# Designing a minibinder against sporulation protein YabP

The target is sporulation protein YabP from Polycladospora coralii.

Target sequence: MIEEEMKTTTHEIVMTNRNVMEVSGVISVESFDSEEFLLQTDYGYLGIRGQDLHIQNLDLEEGRVSIEGHILDISYLDIQTPRAEKAKGLLGRLFK

Starting binder: SEERKREFLYLVLDLLVALKNLRRELGSEEAKKDLKKFSKTFVENMDNMEKVYKEAKKVGEKYEKYSPEVKKAFKELEEFMN

Structure prediction before any mutation:
């Protein structure tokens, strides 16, 4: 093998006790509040819904976000214009 | 207002992403350290717009000449604050 040097960012979701969620392969946090997160990941947009959510740690260099709170829902979302949807409260639309 | 605070935080996140993209492109250890500090300040001080903006301004002014993405994100943040 001449080139096995290609590195892809692994995307994992690890949730512990439904109160800590660690996500890798994160490109950005598109929007968040205490009830909803929208993350851009290498494998698409990831919506997280819960109660009393907050960012525990943000490491964009390593592409990792840790979220603490009570996790209710985790969904991949196929959206094409995240900035416009972010301004319109996309996750609020999806849950109402 | 909560809506204004949320909009501020999203503009700061845009600048954080822009700095990350620049750091990845340049491979700069200095930019890596600045990104880490900025990220930590953001997470730890979300209720203090002035403190977060002070760090964002430092980053924006330092890096805008190297990245159109940083320049654009910082300009939008400056316009929001002024």
């Amino acid at each position: 093998m001449i080139e096995e040097e290609m590195k892809t960012t692994t995307h994992e979701i690890v949730m512990t006790n439904r109160n800590v969620m660690e996500v890798s392969g994160v490109i950005s946090v598109e929007s968040f509040d205490s009830e909803e997160f929208l993350l851009q990941t290498d494998y698409g947009y990831l919506g997280i819904r819960g109660q009393d959510l907050h960012i525990q740690n943000l490491d964009l260099e390593e592409g990792r976000v840790s979220i603490e709170g009570h996790i209710l829902d985790i969904s991949y979302l196929d959206i094409q214009t995240p900035r416009a949807e972010k301004a319109k409260g996309l996750l609020g639309r999806l849950f109402k | 207002s909560e809506e204004r605070k949320r909009e501020f935080l999203y503009l700061v996140l845009d600048l954080l992403v822009a700095l990350k993209n620049l750091r990845r492109e340049l491979g700069s250890e200095e930019a890596k350290k600045d990104l880490k500090k900025f990220s930590k300040t953001f997470v730890e001080n979300m209720d203090n717009m002035e403190k977060v903006y002070k760090e964002a301004k430092k980053v924006g002014e330092k890096y805008e000449k190297y990245s159109p993405e940083v320049k654009k994100a910082f300009k939008e943040l400056e316009e929001f604050m002024n």

All structures and binding effects described here are computed predictions, not measurements.

## K20R and K36R

Under K20R and K36R, predicted binding improves, making this variant the parent. Binder Lys20 packs against target Leu60 and hydrogen-bonds to the backbone of target Ile27. Arginine, with its broader hydrogen-bonding tip, keeps both contacts and also bonds to Leu60's backbone. Binder position 36, previously without a steady contact, forms salt bridges with target Asp59 and Glu62 and packs against Glu61. Either arginine could be helping.

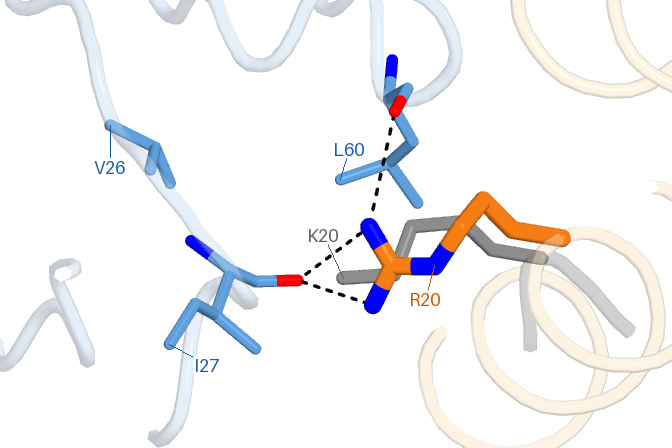
K20R beside target Val26, Ile27 and Leu60, with the old side chain gray, the new one orange and the target blue. Throughout, dashed lines are the polar contacts of just the one model drawn; the discussion ignores those that don't recur across predictions.

## R6F and E64G

Following R6F and E64G, the binder is expected to hold more tightly, and both carry forward. In the first helix, Arg6 rests against target Asp33, while Phe6 also reaches target Phe32. Covering that aromatic side chain is a plausible benefit, as binder position 64 makes no steady contact either way.

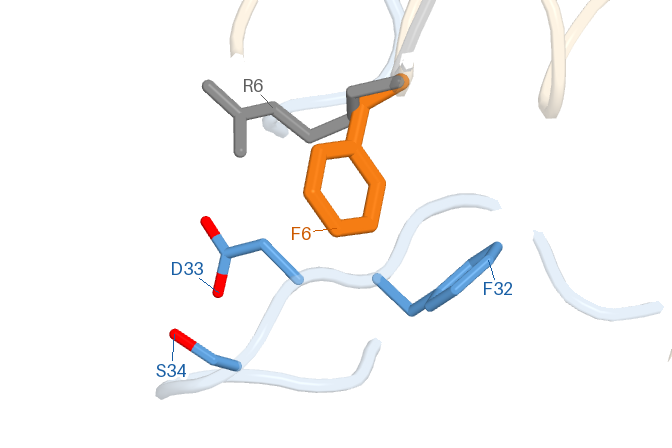
R6F near target Phe32, Asp33 and Ser34.

## Y10W and K33E

For Y10W with K33E, the predicted direction is upward, giving a new parent. Like the tyrosine, binder Trp10 packs against target Ser31 and Phe32 and hydrogen-bonds to Phe32's backbone. Binder position 33 has no lasting partner before or after, so the contacts leave this gain unexplained.

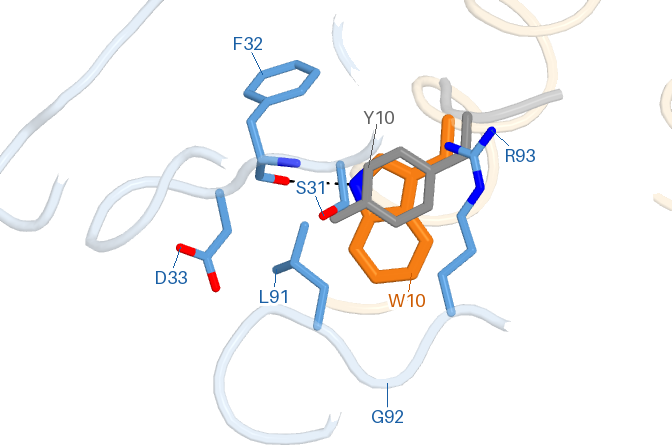
Y10W near target Ser31, Phe32 and Asp33.

## W10Y and R20K

Under W10Y and R20K, modelled binding is worse, so the parent stands. Binder Tyr10 keeps tryptophan's contacts and even adds target Arg83, but Lys20 loses the hydrogen bond to target Leu60's backbone. That loss may be the cost, though the two reversions cannot be separated.

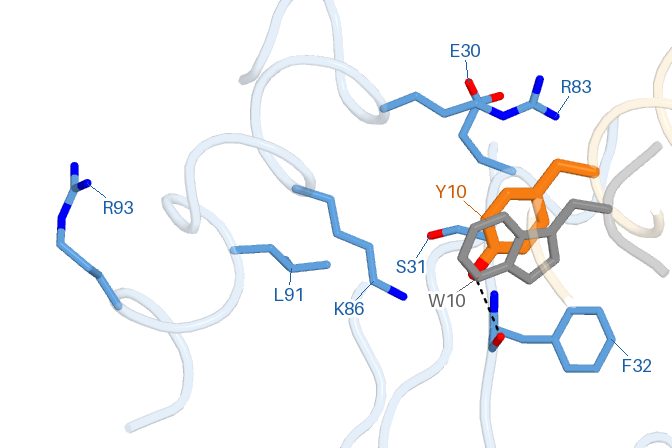
W10Y near target Ser31, Phe32 and Arg83.

## W10A, S39E and T41V

Following W10A, S39E and T41V, the binder is predicted to bind more tightly and becomes the parent. Ala10 gives up tryptophan's contacts and only grazes target Glu30, while Val41, like threonine, makes no steady contact.

In the second helix, Ser39 hardly reaches target Leu58. Glu39 packs against target Leu58 and Asp59 and hydrogen-bonds to Leu60's backbone. This may outweigh placing its negative charge near Asp59, and a large ring at binder position 10 appears dispensable.

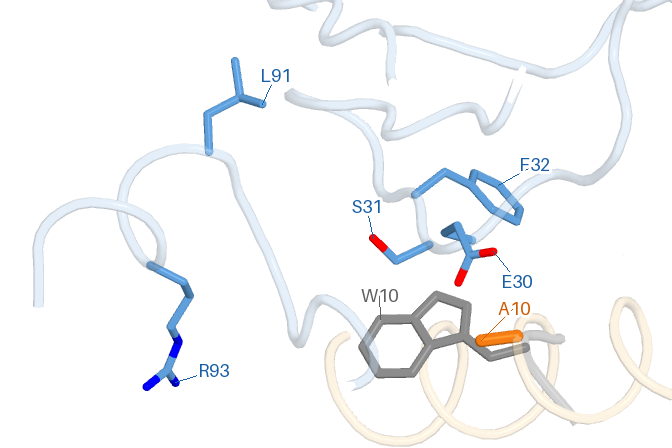
W10A near target Glu30, Ser31 and Phe32.

## F6R and V43I

For F6R with V43I, predicted binding falls sharply, and neither is kept. Binder Arg6 gains a salt bridge with target Asp33 but leaves Phe32. Ile43 packs more fully than valine against target Ile55 and Leu58. The new contacts apparently cannot replace the ring at binder position 6.

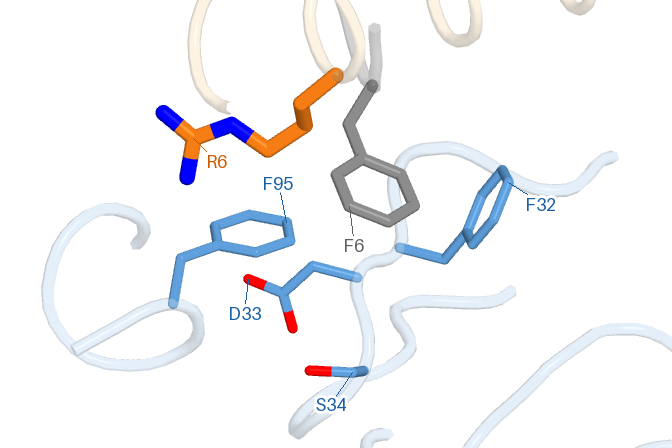
F6R near target Phe32, Asp33 and Ser34.

## L9R, E39I and F42I

Under L9R, E39I and F42I, computed binding is far worse, and the parent stays. No reliable pose emerges, so only the old contacts offer clues. Binder Leu9 and Phe42 both cover target Phe32, with Phe42 also reaching Leu58. Adding charge and removing a ring probably disrupts this greasy patch, and Ile39 cannot make glutamate's side-chain hydrogen bond.

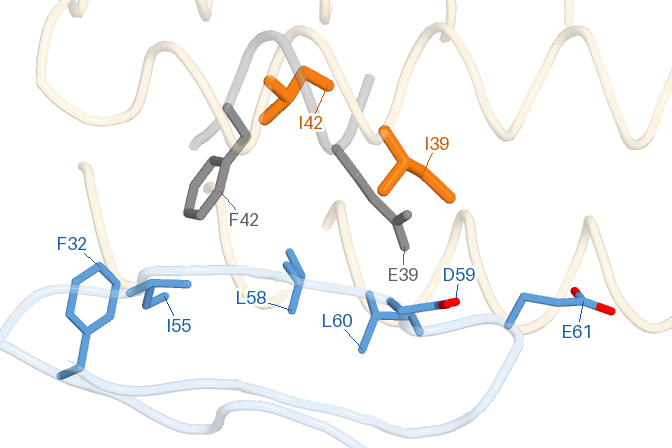
E39I and F42I laid onto the parent's pose, near target Phe32, Leu58 and Leu60.

## R20V and R36I

Following R20V and R36I, the binder is expected to bind less tightly, so both are dropped. Val20 packs against target Leu60 and Glu61 but loses arginine's backbone hydrogen bonds, and Ile36 loses the salt bridge to target Asp59. Nonpolar side chains seem poorly matched to this polar, acidic region.

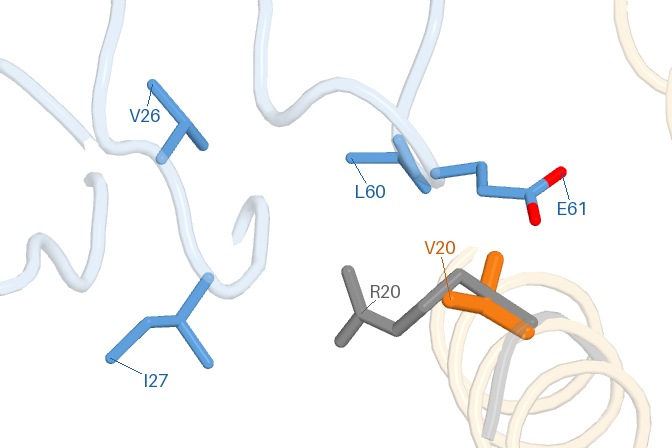
R20V near target Ile27, Leu60 and Glu61.

## L13W and F42E

For L13W with F42E, the prediction points steeply downward, and the parent remains. The complex cannot be placed with confidence. In the parent, binder Leu13 sits against target Val29 and Phe32. Tryptophan may crowd that spot, while Glu42 would bring a charge to hydrophobic target Phe32 and Leu58.

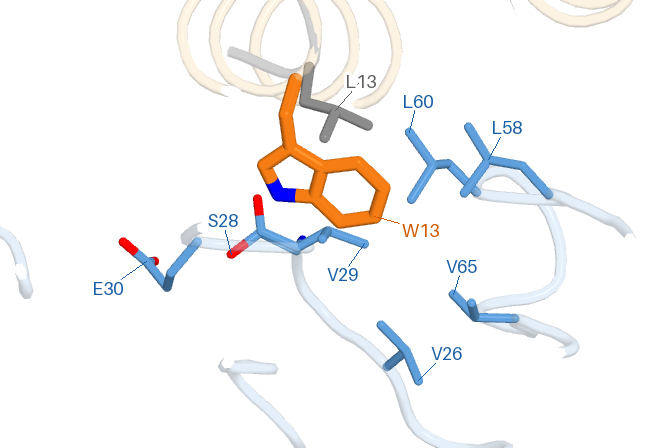
L13W laid onto the parent's pose, near target Val29 and Leu58.

## L13D and D14W

Under L13D and D14W, predicted binding is much worse, with no dependable pose, and the variant is discarded. Binder Asp14 has no steady contact to lose in this parent. The likelier problem is a charge replacing Leu13 against target Val29 and Phe32, although tryptophan's bulk could contribute.

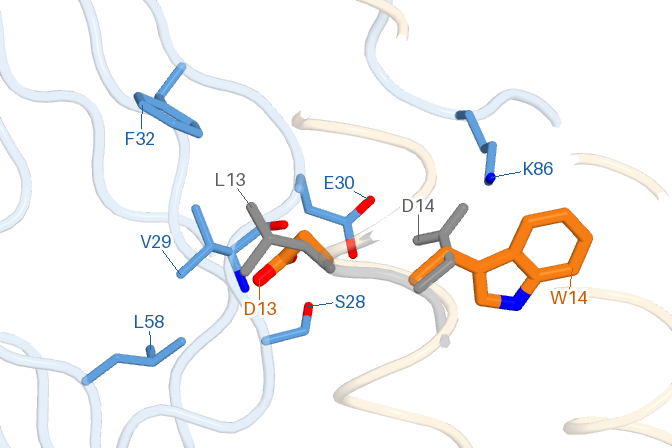
L13D and D14W laid onto the parent's pose, near target Val29, Glu30 and Phe32.

## F6H and L35Y

Following F6H and L35Y, the binder is predicted to hold far less tightly, so the parent stays. His6 still touches target Phe32 and Asp33, Tyr35 still touches target Glu61, and binder Val43 gains packing on target Leu58. These contacts do not explain the drop, though the more polar histidine may suit Phe32 less well.

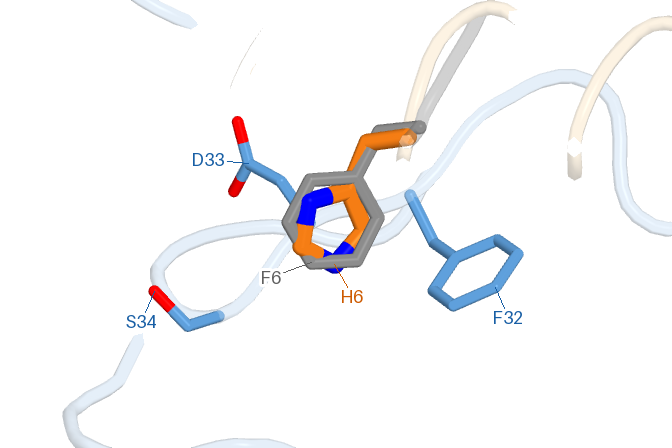
F6H near target Phe32, Asp33 and Ser34.

## R20E and E76I

For R20E with E76I, modelled binding drops a long way, and both are rejected. Binder Glu20 still packs against target Leu60 but loses the bonds to the Ile27 and Leu60 backbones. Binder Arg24 and Leu35 lose target Glu61, which pairs with binder Lys32 instead. Binder position 76 makes no steady contact, so charge reversal beside an acidic loop is the likelier cause.

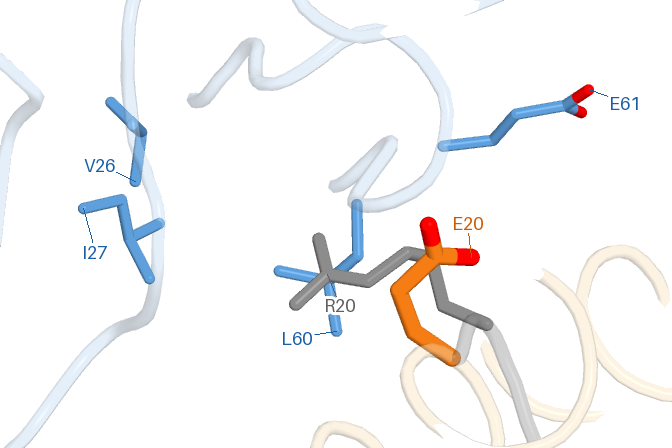
R20E near target Ile27, Leu60 and Glu61.

## R20V and E39F

Under R20V and E39F, predicted binding is far worse, leaving the parent in place. Binder Phe39 packs along target Leu58, Asp59 and Leu60, and Val43 gains target Asn57 and Leu58. Yet neither Val20 nor Phe39 keeps its predecessor's hydrogen bonding to the target backbone. Extra packing seems a poor substitute, even with the repulsion from Asp59 gone.

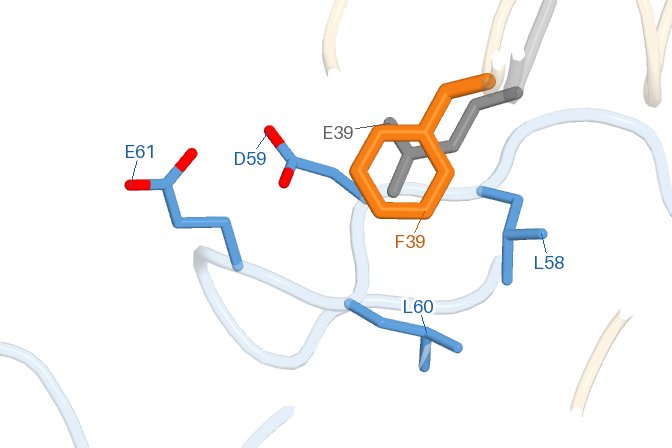
E39F near target Leu58, Asp59 and Leu60.

## L13Q and D14W

Following L13Q and D14W, the binder is expected to bind much less tightly, and the parent is retained. Again there is no trustworthy pose. Even a neutral polar residue may be unable to replace binder Leu13 against target Val29 and Phe32, but Trp14 accompanies both this glutamine and the earlier aspartate and could share the blame.

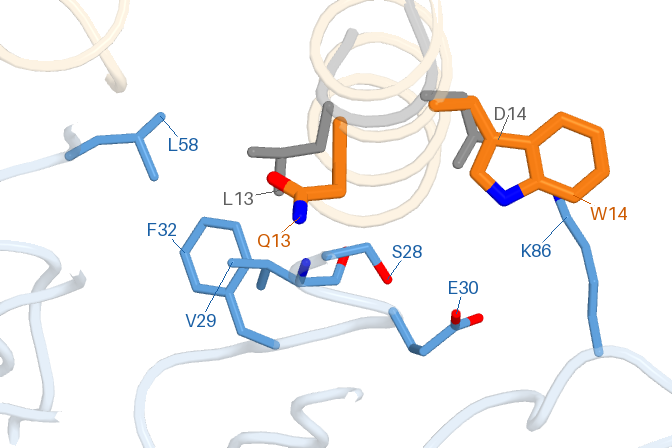
L13Q and D14W laid onto the parent's pose, near target Val29, Glu30 and Phe32.

## R20V and M46W

For R20V with M46W, the computed direction is downward, so neither carries forward. Val20 again lacks the backbone bonds. In a binder loop, Met46 packs against target Phe32 and Ile55, whereas the stiffer tryptophan finds no steady contact. Binder Leu13 and Val43 pick up target Leu58 and Asn57, respectively, apparently without compensating.

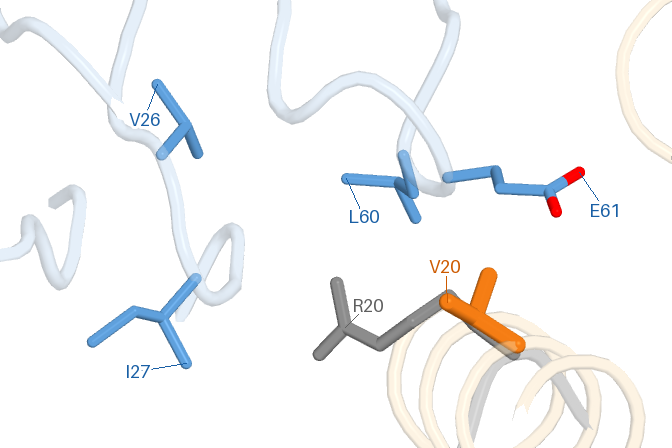
R20V near target Val26, Ile27, Leu60 and Glu61.

## L13A and R20Q

Under L13A and R20Q, predicted binding is much worse, and the parent holds. Binder Ala13 leaves target Phe32 and only brushes Val29. Gln20 trades arginine's backbone bonds for a hydrogen bond to target Glu61, which binder Arg24 and Leu35 no longer contact. Binder Val43 gains target Ile55, but both the hydrophobic and polar anchors appear weakened.

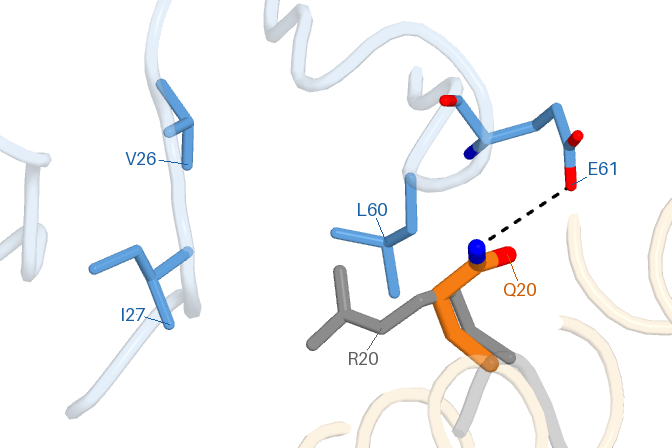
R20Q near target Ile27, Leu60 and Glu61.

## L9F, A10I and D14G

Following L9F, A10I and D14G, the binder is expected to bind about as tightly as the parent, which is kept. Phe9 preserves leucine's contact with target Phe32, Ile10 reaches target Ser31 and Phe32, and Gly14 has no steady partner. Binder Phe6 and Val43 gain contacts while Leu35 and Met46 lose some, so the changes may cancel.

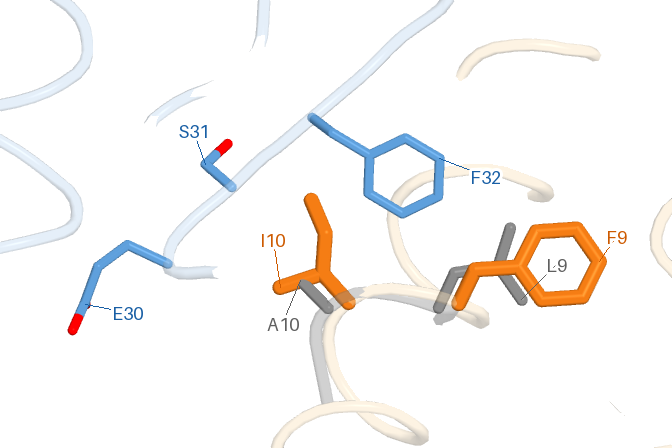
A10I and L9F near target Glu30, Ser31 and Phe32.

## L35Y and E39L

For L35Y with E39L, predicted binding declines steeply, no credible pose forms, and the parent stays. Binder Leu39 cannot reproduce glutamate's hydrogen bond to target Leu60, and Tyr35 adds bulk where leucine meets target Glu61. Either could be responsible, as Tyr35 also appears in an earlier large drop.

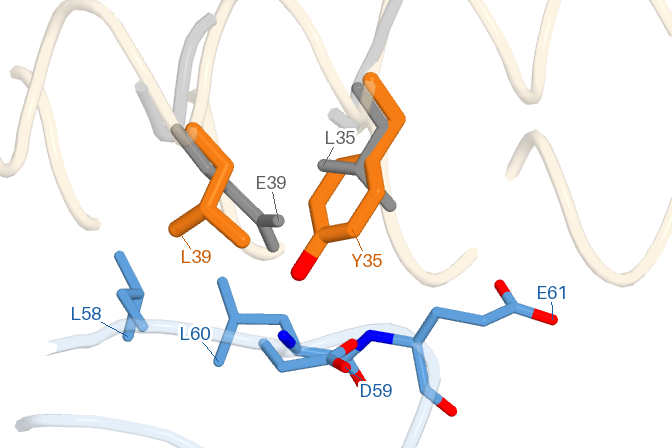
E39L and L35Y laid onto the parent's pose, near target Asp59, Leu60 and Glu61.

## The final design

The best design overall is the W10A, S39E and T41V variant. Relative to the start, it carries R6F, Y10A, K20R, K33E, K36R, S39E, T41V and E64G. Its predicted binding is far better, and its interface is modelled with confidence.

Final binder: SEERKFEFLALVLDLLVALRNLRRELGSEEAKEDLRKFEKVFVENMDNMEKVYKEAKKVGEKYGKYSPEVKKAFKELEEFMN

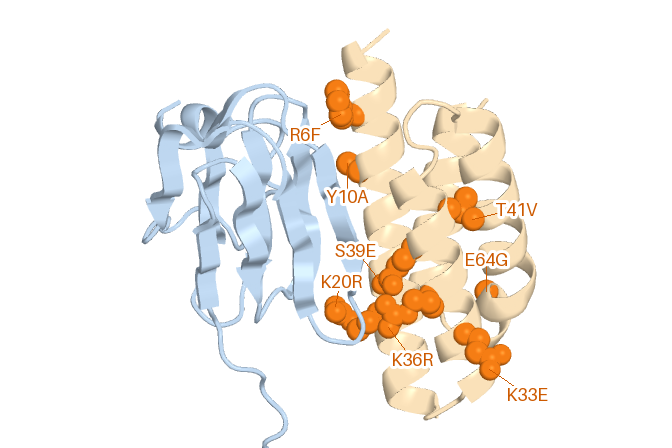
The final complex, with the target pale blue, the binder pale orange and side chains that differ from the start as orange spheres.

## What YabP wants from a binder

The predictions favor hydrophobic cover for target Phe32 and nearby Val29, Ile55 and Leu58, supplied by binder Phe6, Leu9, Leu13, Phe42 and Met46. Binder position 9 seems to tolerate phenylalanine, and position 10 can be small.

Around target Ile27 and Asp59 to Glu61, they favor long polar side chains. Binder Arg20, Arg24 and Glu39 hydrogen-bond to the target backbone, while Arg23 and Arg36 form salt bridges with target Glu61 and Asp59, respectively. Binder Val17 and Leu35 add packing against target Ser28 and Glu61.

Since substitutions always come in groups, individual effects remain inferences. Still, the predictions argue against charged or polar residues around target Phe32, any tested replacement of binder Leu13 or Arg20, nonpolar residues at binder positions 36 and 39, and larger side chains at 35 and 46.